Student: The target is the bacterial UPF0235 protein A2945_00530: MKIFVRVKPNAKEERVEKIDPPQGRAGEPHFKVSVKEPPTEGRANWAVERIIGKHFGVPPSRVRIVSGRASREKIVEIM

The starting antibody Fv is: VH: QVQLVQSGAEVKKPGASVKVSCKAFGYTSTVINIHWVRQAPGQGLEWVGWISVDIDFANYAQKFQGRVTMTRDTSISTAYMELSRLRSDDTAVYYCARYDIDSLALPIWGQGTMVTVSS VL: DIQMTQSPSSVSASVGDRVTIACRASESIGNVLNWYQQRPGKAPQLLIYAASKLHSGVPSRFSGSGSGTDFTLTINSLQPEDFATYYCQQFSVNSVTFGGGTKLEIK

This is the structural model for those sequences.
């Protein structure tokens, strides 16, 4: 299953919320993911994998960022 | 300690809809995935889908896509499954079950809700 | 979707017997394979998860083995309460699939 993620690093609290896709795009679900970690050295990416796993009910190892590892806008695969 | 209690049995006519509730007791986590599984009389277990009670997201088995809607009301710790355009082969016991991330399994089940579809 | 093939569909056995139930996945599922027991008129109960790990409170006469595509549930020294239907189950976020079930009946 693939999802689109918009990351907000340095947030006050961890949160996952479903958001509407960009205008004119039907398809995979879109989420805003807020993490406390900074955007540096893959800290935010690790936090994204952990928090997505938590909310989708899988271990972090079953969550893979397949596109946009250096971007706030990511494609994430959940296995 | 965790318990799931489902709404009572329903008798419906073909073409109607049914909404089954599943109330959770004795849990403290806000992140809970509820799975729905049905069992027709004398038959095996069939997965219907799951809902994340924490976020507004549900995933359905392909067979039920377009006929099933899963929702939740977090204020009363309750998940719902609504199945529309009922037909006689939807007659089954409908179970809710709580997913557990540590086991990747369904350790906690509701008592089941019998839904009978007959003319 | 991953299909789960369970065999036999029924087995007749006596108290004290050893029974083996097989489950095969249509593609590799690693060790993410669960076993459930269902007594007549009751909800399923988790027995085994991760192919071989006993759920809390499950007697040690139950054991699971296998990985990849071929899995086995073994019941050593059957007790009267073990006469039930057994289901294997794979989990993925896109699809949850149960085997067709194995009914264990008293001989």
């Amino acid at each position: 299953m693939k999802i689109f993620v918009r990351v907000k690093p340095n947030a006050k609290e961890e949160r996952v919320e479903k958001i509407d896709p960009p205008q004119g795009r039907a398809g995979e679900p879109h989420f805003k993911v807020s993490v406390k970690e900074p955007p540096t050295e893959g800290r935010a990416n690790w936090a994204v994998e952990r928090i997505i796993g938590k909310h989708f009910g899988v271990p972090p190892s079953r969550v893979r960022i397949v596109s946009g590892r250096a971007s706030r806008e990511k494609i994430v695969e959940i296995m | 300690q965790v318990q799931l209690v489902q709404s009572g049995a329903e008798v419906k006519k073909p073409g109607a809809s049914v909404k089954v509730s599943c109330k959770a007791f004795g849990y403290t986590s806000t992140v809970i995935n509820i799975h729905w599984v049905r069992q027709a009389p004398g038959q095996g277990l069939e997965w219907v889908g799951w809902i994340s009670v924490d976020i507004d997201f549900a995933n359905y088995a392909q067979k039920f896509q377009g006929r099933v809607t899963m929702t939740r009301d977090t204020s009363i710790s309750t998940a719902y499954m609504e199945l529309s355009r009922l037909r006689s082969d939807d007659t089954a016991v409908y179970y809710c079950a709580r997913y557990d991330i540590d086991s990747l399994a369904l350790p906690i089940w509701g008592q089941g809700t019998m839904v009978t579809v007959s003319s | 979707d991953i299909q789960m093939t369970q065999s036999p569909s029924s087995v007749s056995a006596s108290v004290g017997d050893r029974v083996t139930i097989a489950c095969r996945a249509s593609e590799s599922i690693g060790n993410v394979l669960n076993w459930y027991q269902q007594r007549p008129g009751k909800a399923p109960q988790l027995l085994i998860y991760a192919a071989s790990k006993l759920h809390s409170g499950v007697p040690s006469r139950f054991s699971g083995s296998g990985s990849g595509t071929d899995f086995t549930l073994t019941i050593n020294s059957l007790q009267p309460e073990d006469f039930a239907t057994y289901y294997c189950q794979q989990f993925s976020v896109n699809s949850v699939t149960f085997g067709g079930g194995t009914k264990l009946e008293i001989k």

Where do they meet?

Tutor: The structures and binding effects here all come from computation, not experiment. Numbering is sequential along each chain; H: and L: mark the antibody's heavy and light chains, and target residues have no prefix. The heavy chain covers a helix end at H55 and F56 and the following loop, G57 to P59. The light chain meets M1, V58 and I78. Each mutant is compared with the baseline, the best design so far.

Student: What do H:V31I and L:N94G do?

Tutor: They give a predicted loss. H:V31 in CDR-H1 rests against K54 and H55, and L:N94 in CDR-L3 against M1. The mutant has no reliable pose, so crowding by isoleucine and loop loosening by glycine are only possibilities.

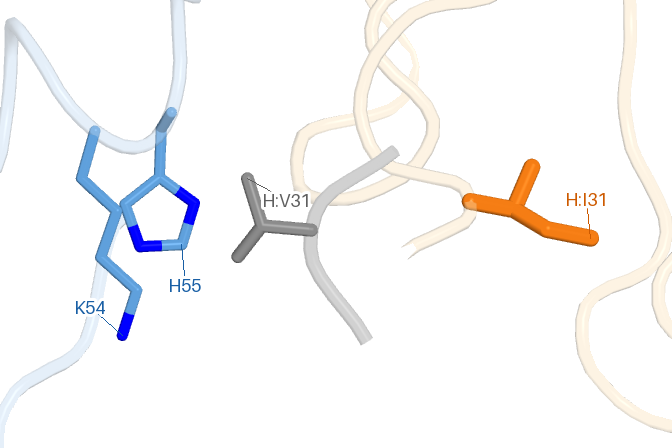
H:V31I is overlaid on the earlier pose near K54 and H55, with the old side chain gray, the new orange and target residues blue. Each close-up shows one of several predicted models, with close polar atoms joined by dashes; the text counts only contacts that most of the models share.

Student: And H:W50Y with H:L104I?

Tutor: Computed binding goes down. H:W50 in CDR-H2 lies against F56, and H:L104 in CDR-H3 against P59. A smaller ring or shifted branch may fit less well, though the new contacts are uncertain.

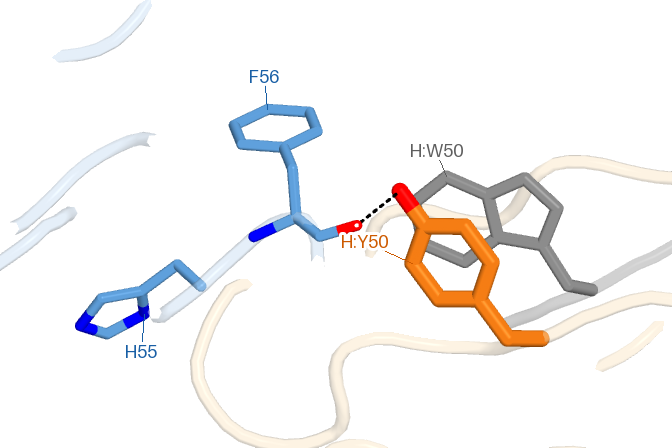
H:W50Y is shown with H55 and F56.

Student: What about H:D56W and L:V93W?

Tutor: That is a predicted loss. H:D56 only grazes K18, while L:V93 nestles against M1 and I78. The mutant cannot be placed confidently; tryptophan may be too bulky.

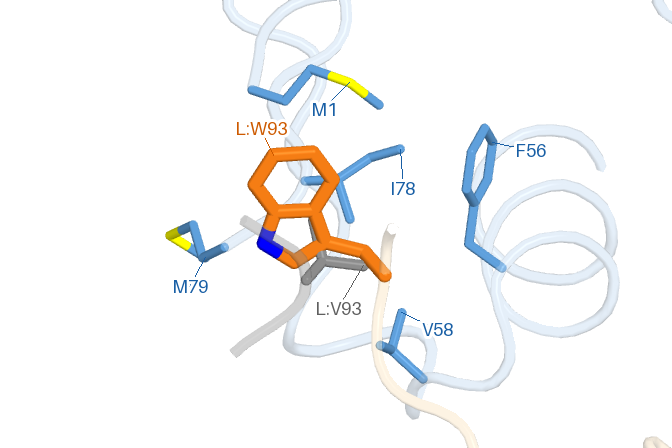
L:V93W appears among M1, F56, V58 and I78.

Student: How do H:N33Y and L:N94W fare?

Tutor: Computed binding drops. H:N33 hydrogen-bonds to the F56 backbone, and L:N94 touches M1. Large rings might not fit where these amides sit, but no dependable pose shows it.

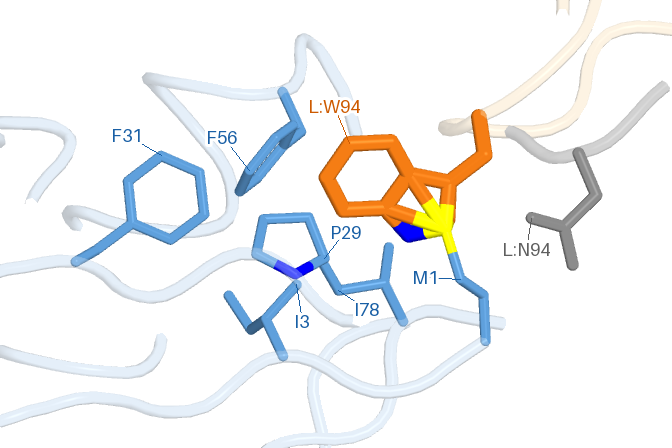
L:N94W is drawn with M1, P29, F31 and F56.

Student: And H:L104M with L:V93E?

Tutor: Another predicted loss. The old side chains meet nonpolar partners, P59 for leucine and M1 and I78 for valine. The new arrangement is unresolved, though burying glutamate's charge there could be costly.

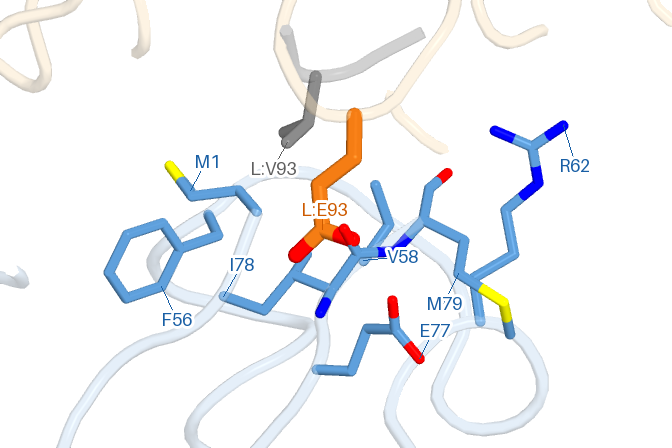
L:V93E is overlaid on the earlier pose near M1, V58 and I78.

Student: What does L:V32D do?

Tutor: Computed binding goes up, and this becomes the baseline. Valine in CDR-L1 scarcely reaches R62, whereas aspartate forms a salt bridge with it, the likely reason for the gain. H:N59 also picks up contact with M1.

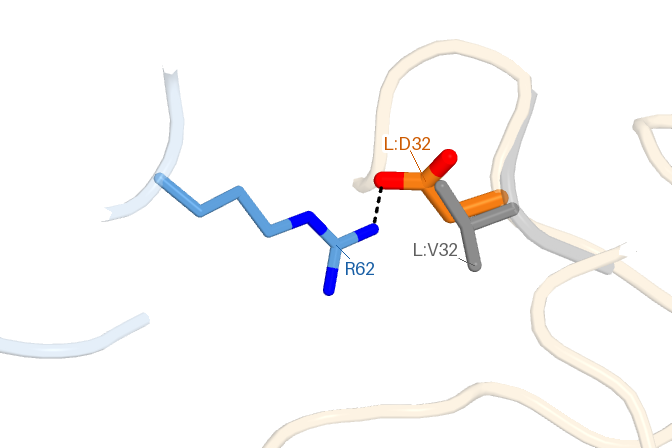
L:V32D is shown with R62.

Student: Next, H:N33L and L:F91T?

Tutor: The pair brings a predicted loss. In this baseline H:N33 lightly brushes H55, F56 and G57, and L:F91 leans on V58. Leucine lacks a polar group and threonine offers less surface, but without a trustworthy pose the cause stays open.

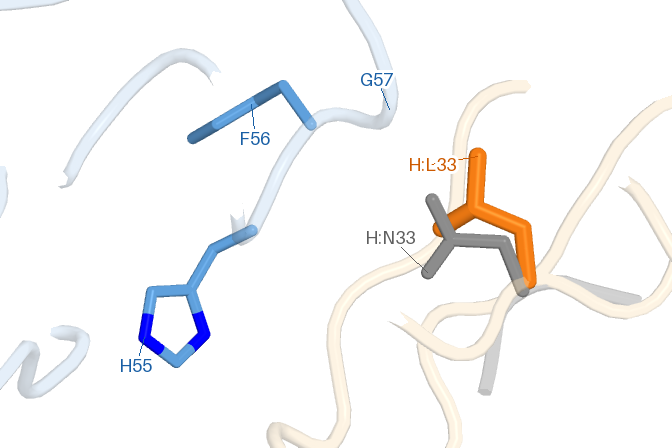
H:N33L is overlaid on the earlier pose beside H55, F56 and G57.

Student: What about H:D56Y with L:D32W?

Tutor: Computed binding falls sharply, leaving no clear pose. Tryptophan cannot keep the salt bridge to R62, which probably matters, although replacing H:D56 near K18 may contribute.

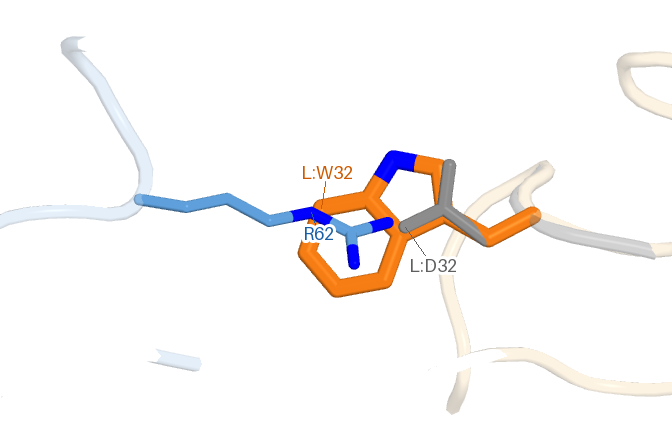
L:D32W is overlaid on the earlier pose beside R62.

Student: And H:I55N with H:F57M?

Tutor: A large predicted loss. In CDR-H2, H:I55 covers V16, H55 and F56, while H:F57 covers M1, P29, F31 and F56. The new contacts are unknown, but an amide and a flexible chain plausibly match this mostly hydrophobic patch poorly.

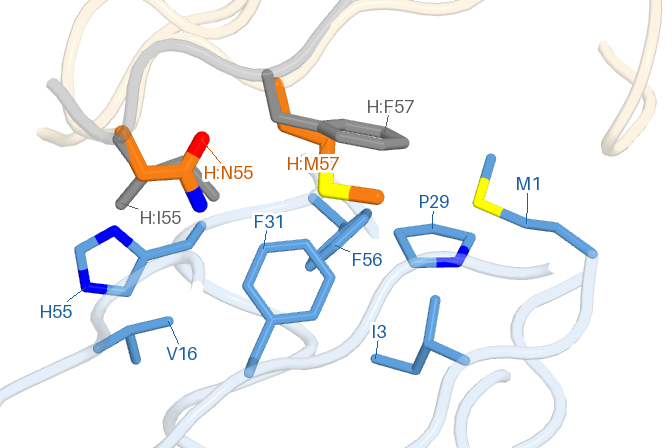
H:I55N and H:F57M are overlaid on the earlier pose near V16, P29, F31 and F56.

Student: How about H:I101L and H:L104N?

Tutor: Computed binding goes far down. H:I101 sits against G57 and V58, and H:L104 against P59. Changed shape and added polarity may spoil CDR-H3's fit to this loop, though the mutant's placement is uncertain.

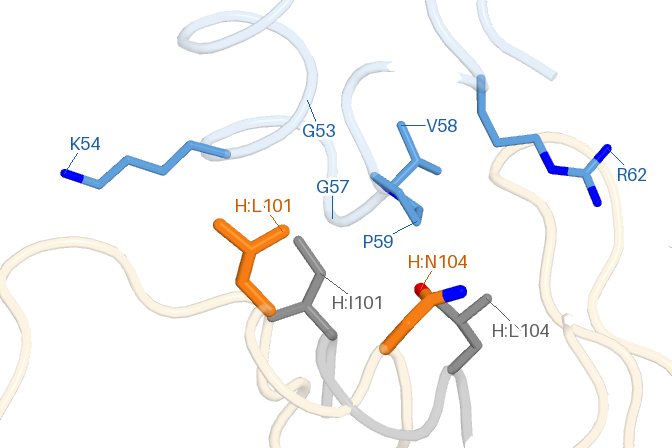
H:I101L and H:L104N appear with G57, V58 and P59.

Student: What happens with H:D54S and H:Y99H?

Tutor: They give a large predicted gain, and both join the baseline. Serine keeps aspartate's hydrogen bond to H55 with less packing. Histidine, like tyrosine, lies against G57 and hydrogen-bonds to its backbone. H:L104 shifts from P59 to V58. Smaller side chains may make the same bonds more comfortably, but the contacts hardly explain the gain's size, and neither substitution can be credited alone.

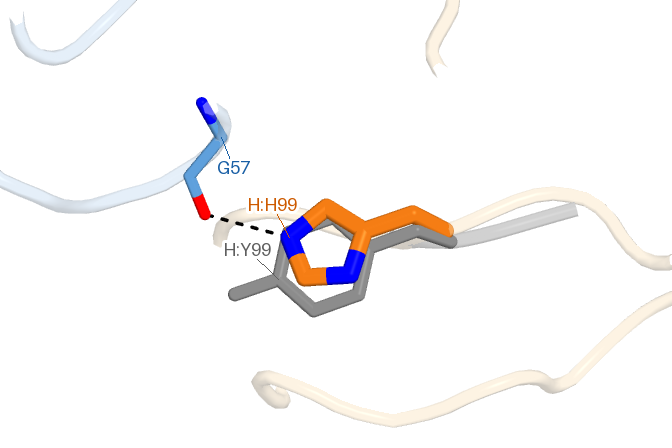
H:Y99H is shown with G57.

Student: And H:S52N with L:N94S?

Tutor: Computed binding drops steeply, and the pose changes. H:S52 hydrogen-bonds to the H55 backbone, whereas asparagine bonds to that of F56. L:N94, which now both touches M1 and bonds to its backbone, gives way to a serine with no lasting contact. The longer side chain at H:52 may displace the antibody.

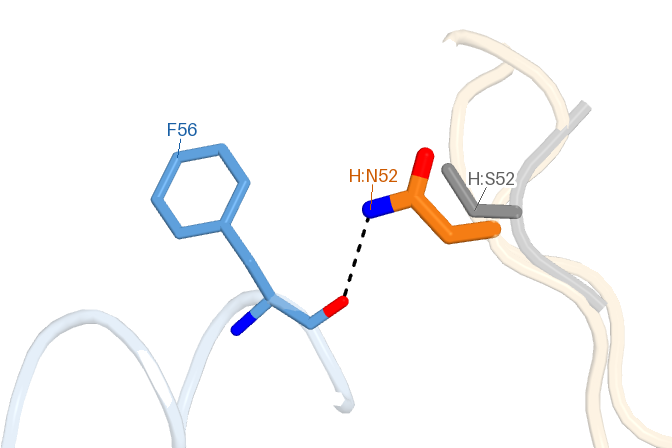
H:S52N appears beside F56, with the old binder laid onto the new pose.

Student: What about H:N59H with L:N94S?

Tutor: That is a predicted gain, and both are carried forward. Both positions touch M1 before and after, and the hydrogen bond from L:N94 disappears, so the contacts offer no clear explanation. Since L:N94S is tolerated here, H:S52N looks the likelier cause of the previous loss.

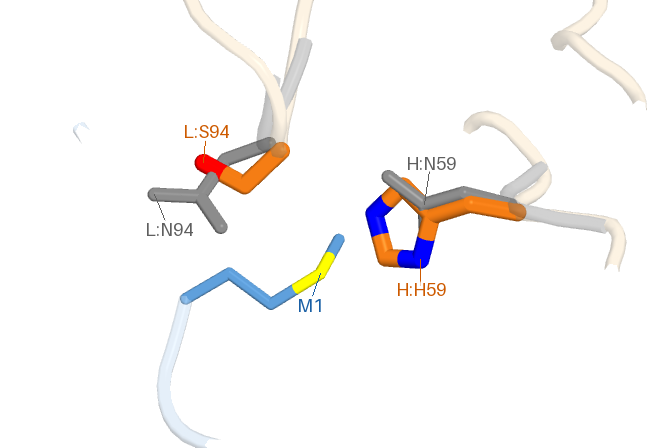
H:N59H and L:N94S are shown with M1.

Student: How do H:N33H and H:H99F fare?

Tutor: The predicted loss is large. In the baseline, H:N33 hydrogen-bonds to the H55 backbone and H:H99 to the G57 backbone. No firm pose emerges, but phenylalanine's ring cannot make that bond, and histidine may crowd H:33.

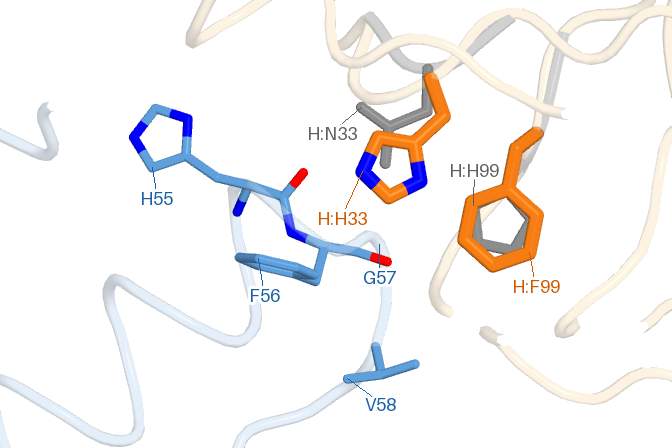
H:N33H and H:H99F are overlaid on the earlier pose near H55, F56 and G57.

Student: And H:S54Q with H:L104E?

Tutor: Computed binding goes down a long way. H:S54 bonds to H55, and H:L104 rests on V58. Glutamine may be too long and glutamate too polar, although their contacts cannot be assigned.

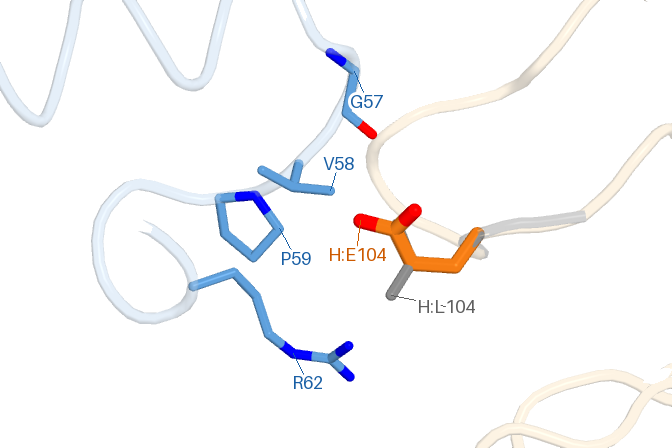
H:L104E is overlaid on the earlier pose near V58, P59 and R62.

Student: What do H:W50L and L:S94T do?

Tutor: They cause a large predicted loss. Leucine gives up tryptophan's contact with F56. Threonine still touches M1, but H:H59 and L:V93 lose it, and L:F91 leaves V58, while H:L104 regains P59. The big ring may brace the surrounding interface, though its effect is not isolated.

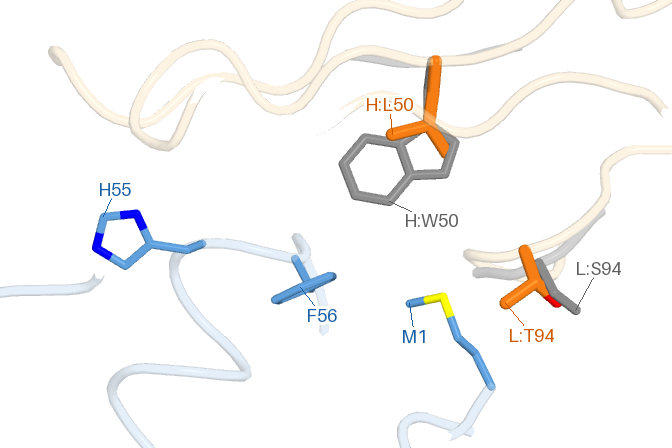
H:W50L and L:S94T appear with M1, H55 and F56.

Student: Which design is best overall?

Tutor: The one carrying H:D54S, H:N59H, H:Y99H, L:V32D and L:N94S, a large predicted gain over the start with a confidently modelled interface: VH: QVQLVQSGAEVKKPGASVKVSCKAFGYTSTVINIHWVRQAPGQGLEWVGWISVSIDFAHYAQKFQGRVTMTRDTSISTAYMELSRLRSDDTAVYYCARHDIDSLALPIWGQGTMVTVSS VL: DIQMTQSPSSVSASVGDRVTIACRASESIGNDLNWYQQRPGKAPQLLIYAASKLHSGVPSRFSGSGSGTDFTLTINSLQPEDFATYYCQQFSVSSVTFGGGTKLEIK

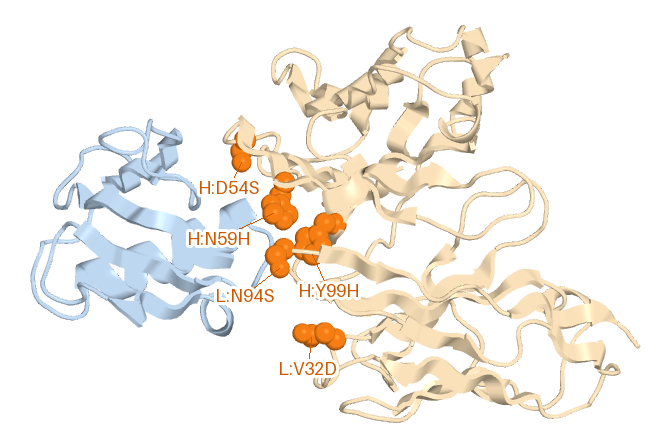
The final complex shows the target in pale blue and the binder in pale orange, with side chains that differ from the start as orange spheres.

Student: So what does this target want from a binder?

Tutor: The predictions favor aromatic and branched hydrophobic side chains in two groups: H:W50, H:I55 and H:F57 around F56, and H:I101, H:L104 and L:F91 around V58. Alongside them, H:H59, L:V93 and L:S94 surround M1, and H:V31 meets K54 and H55.

They also favor compact hydrogen-bonding residues, with H:N33, H:S52 and H:S54 at H55 and H:H99 at the G57 backbone. An aspartate at L:32, facing R62, is the only preference isolated by a single substitution.

The rest comes from paired substitutions and is less certain, but the predictions argue against shrinking the aromatics, enlarging the small polar residues, or putting charged or polar groups into the hydrophobic contacts.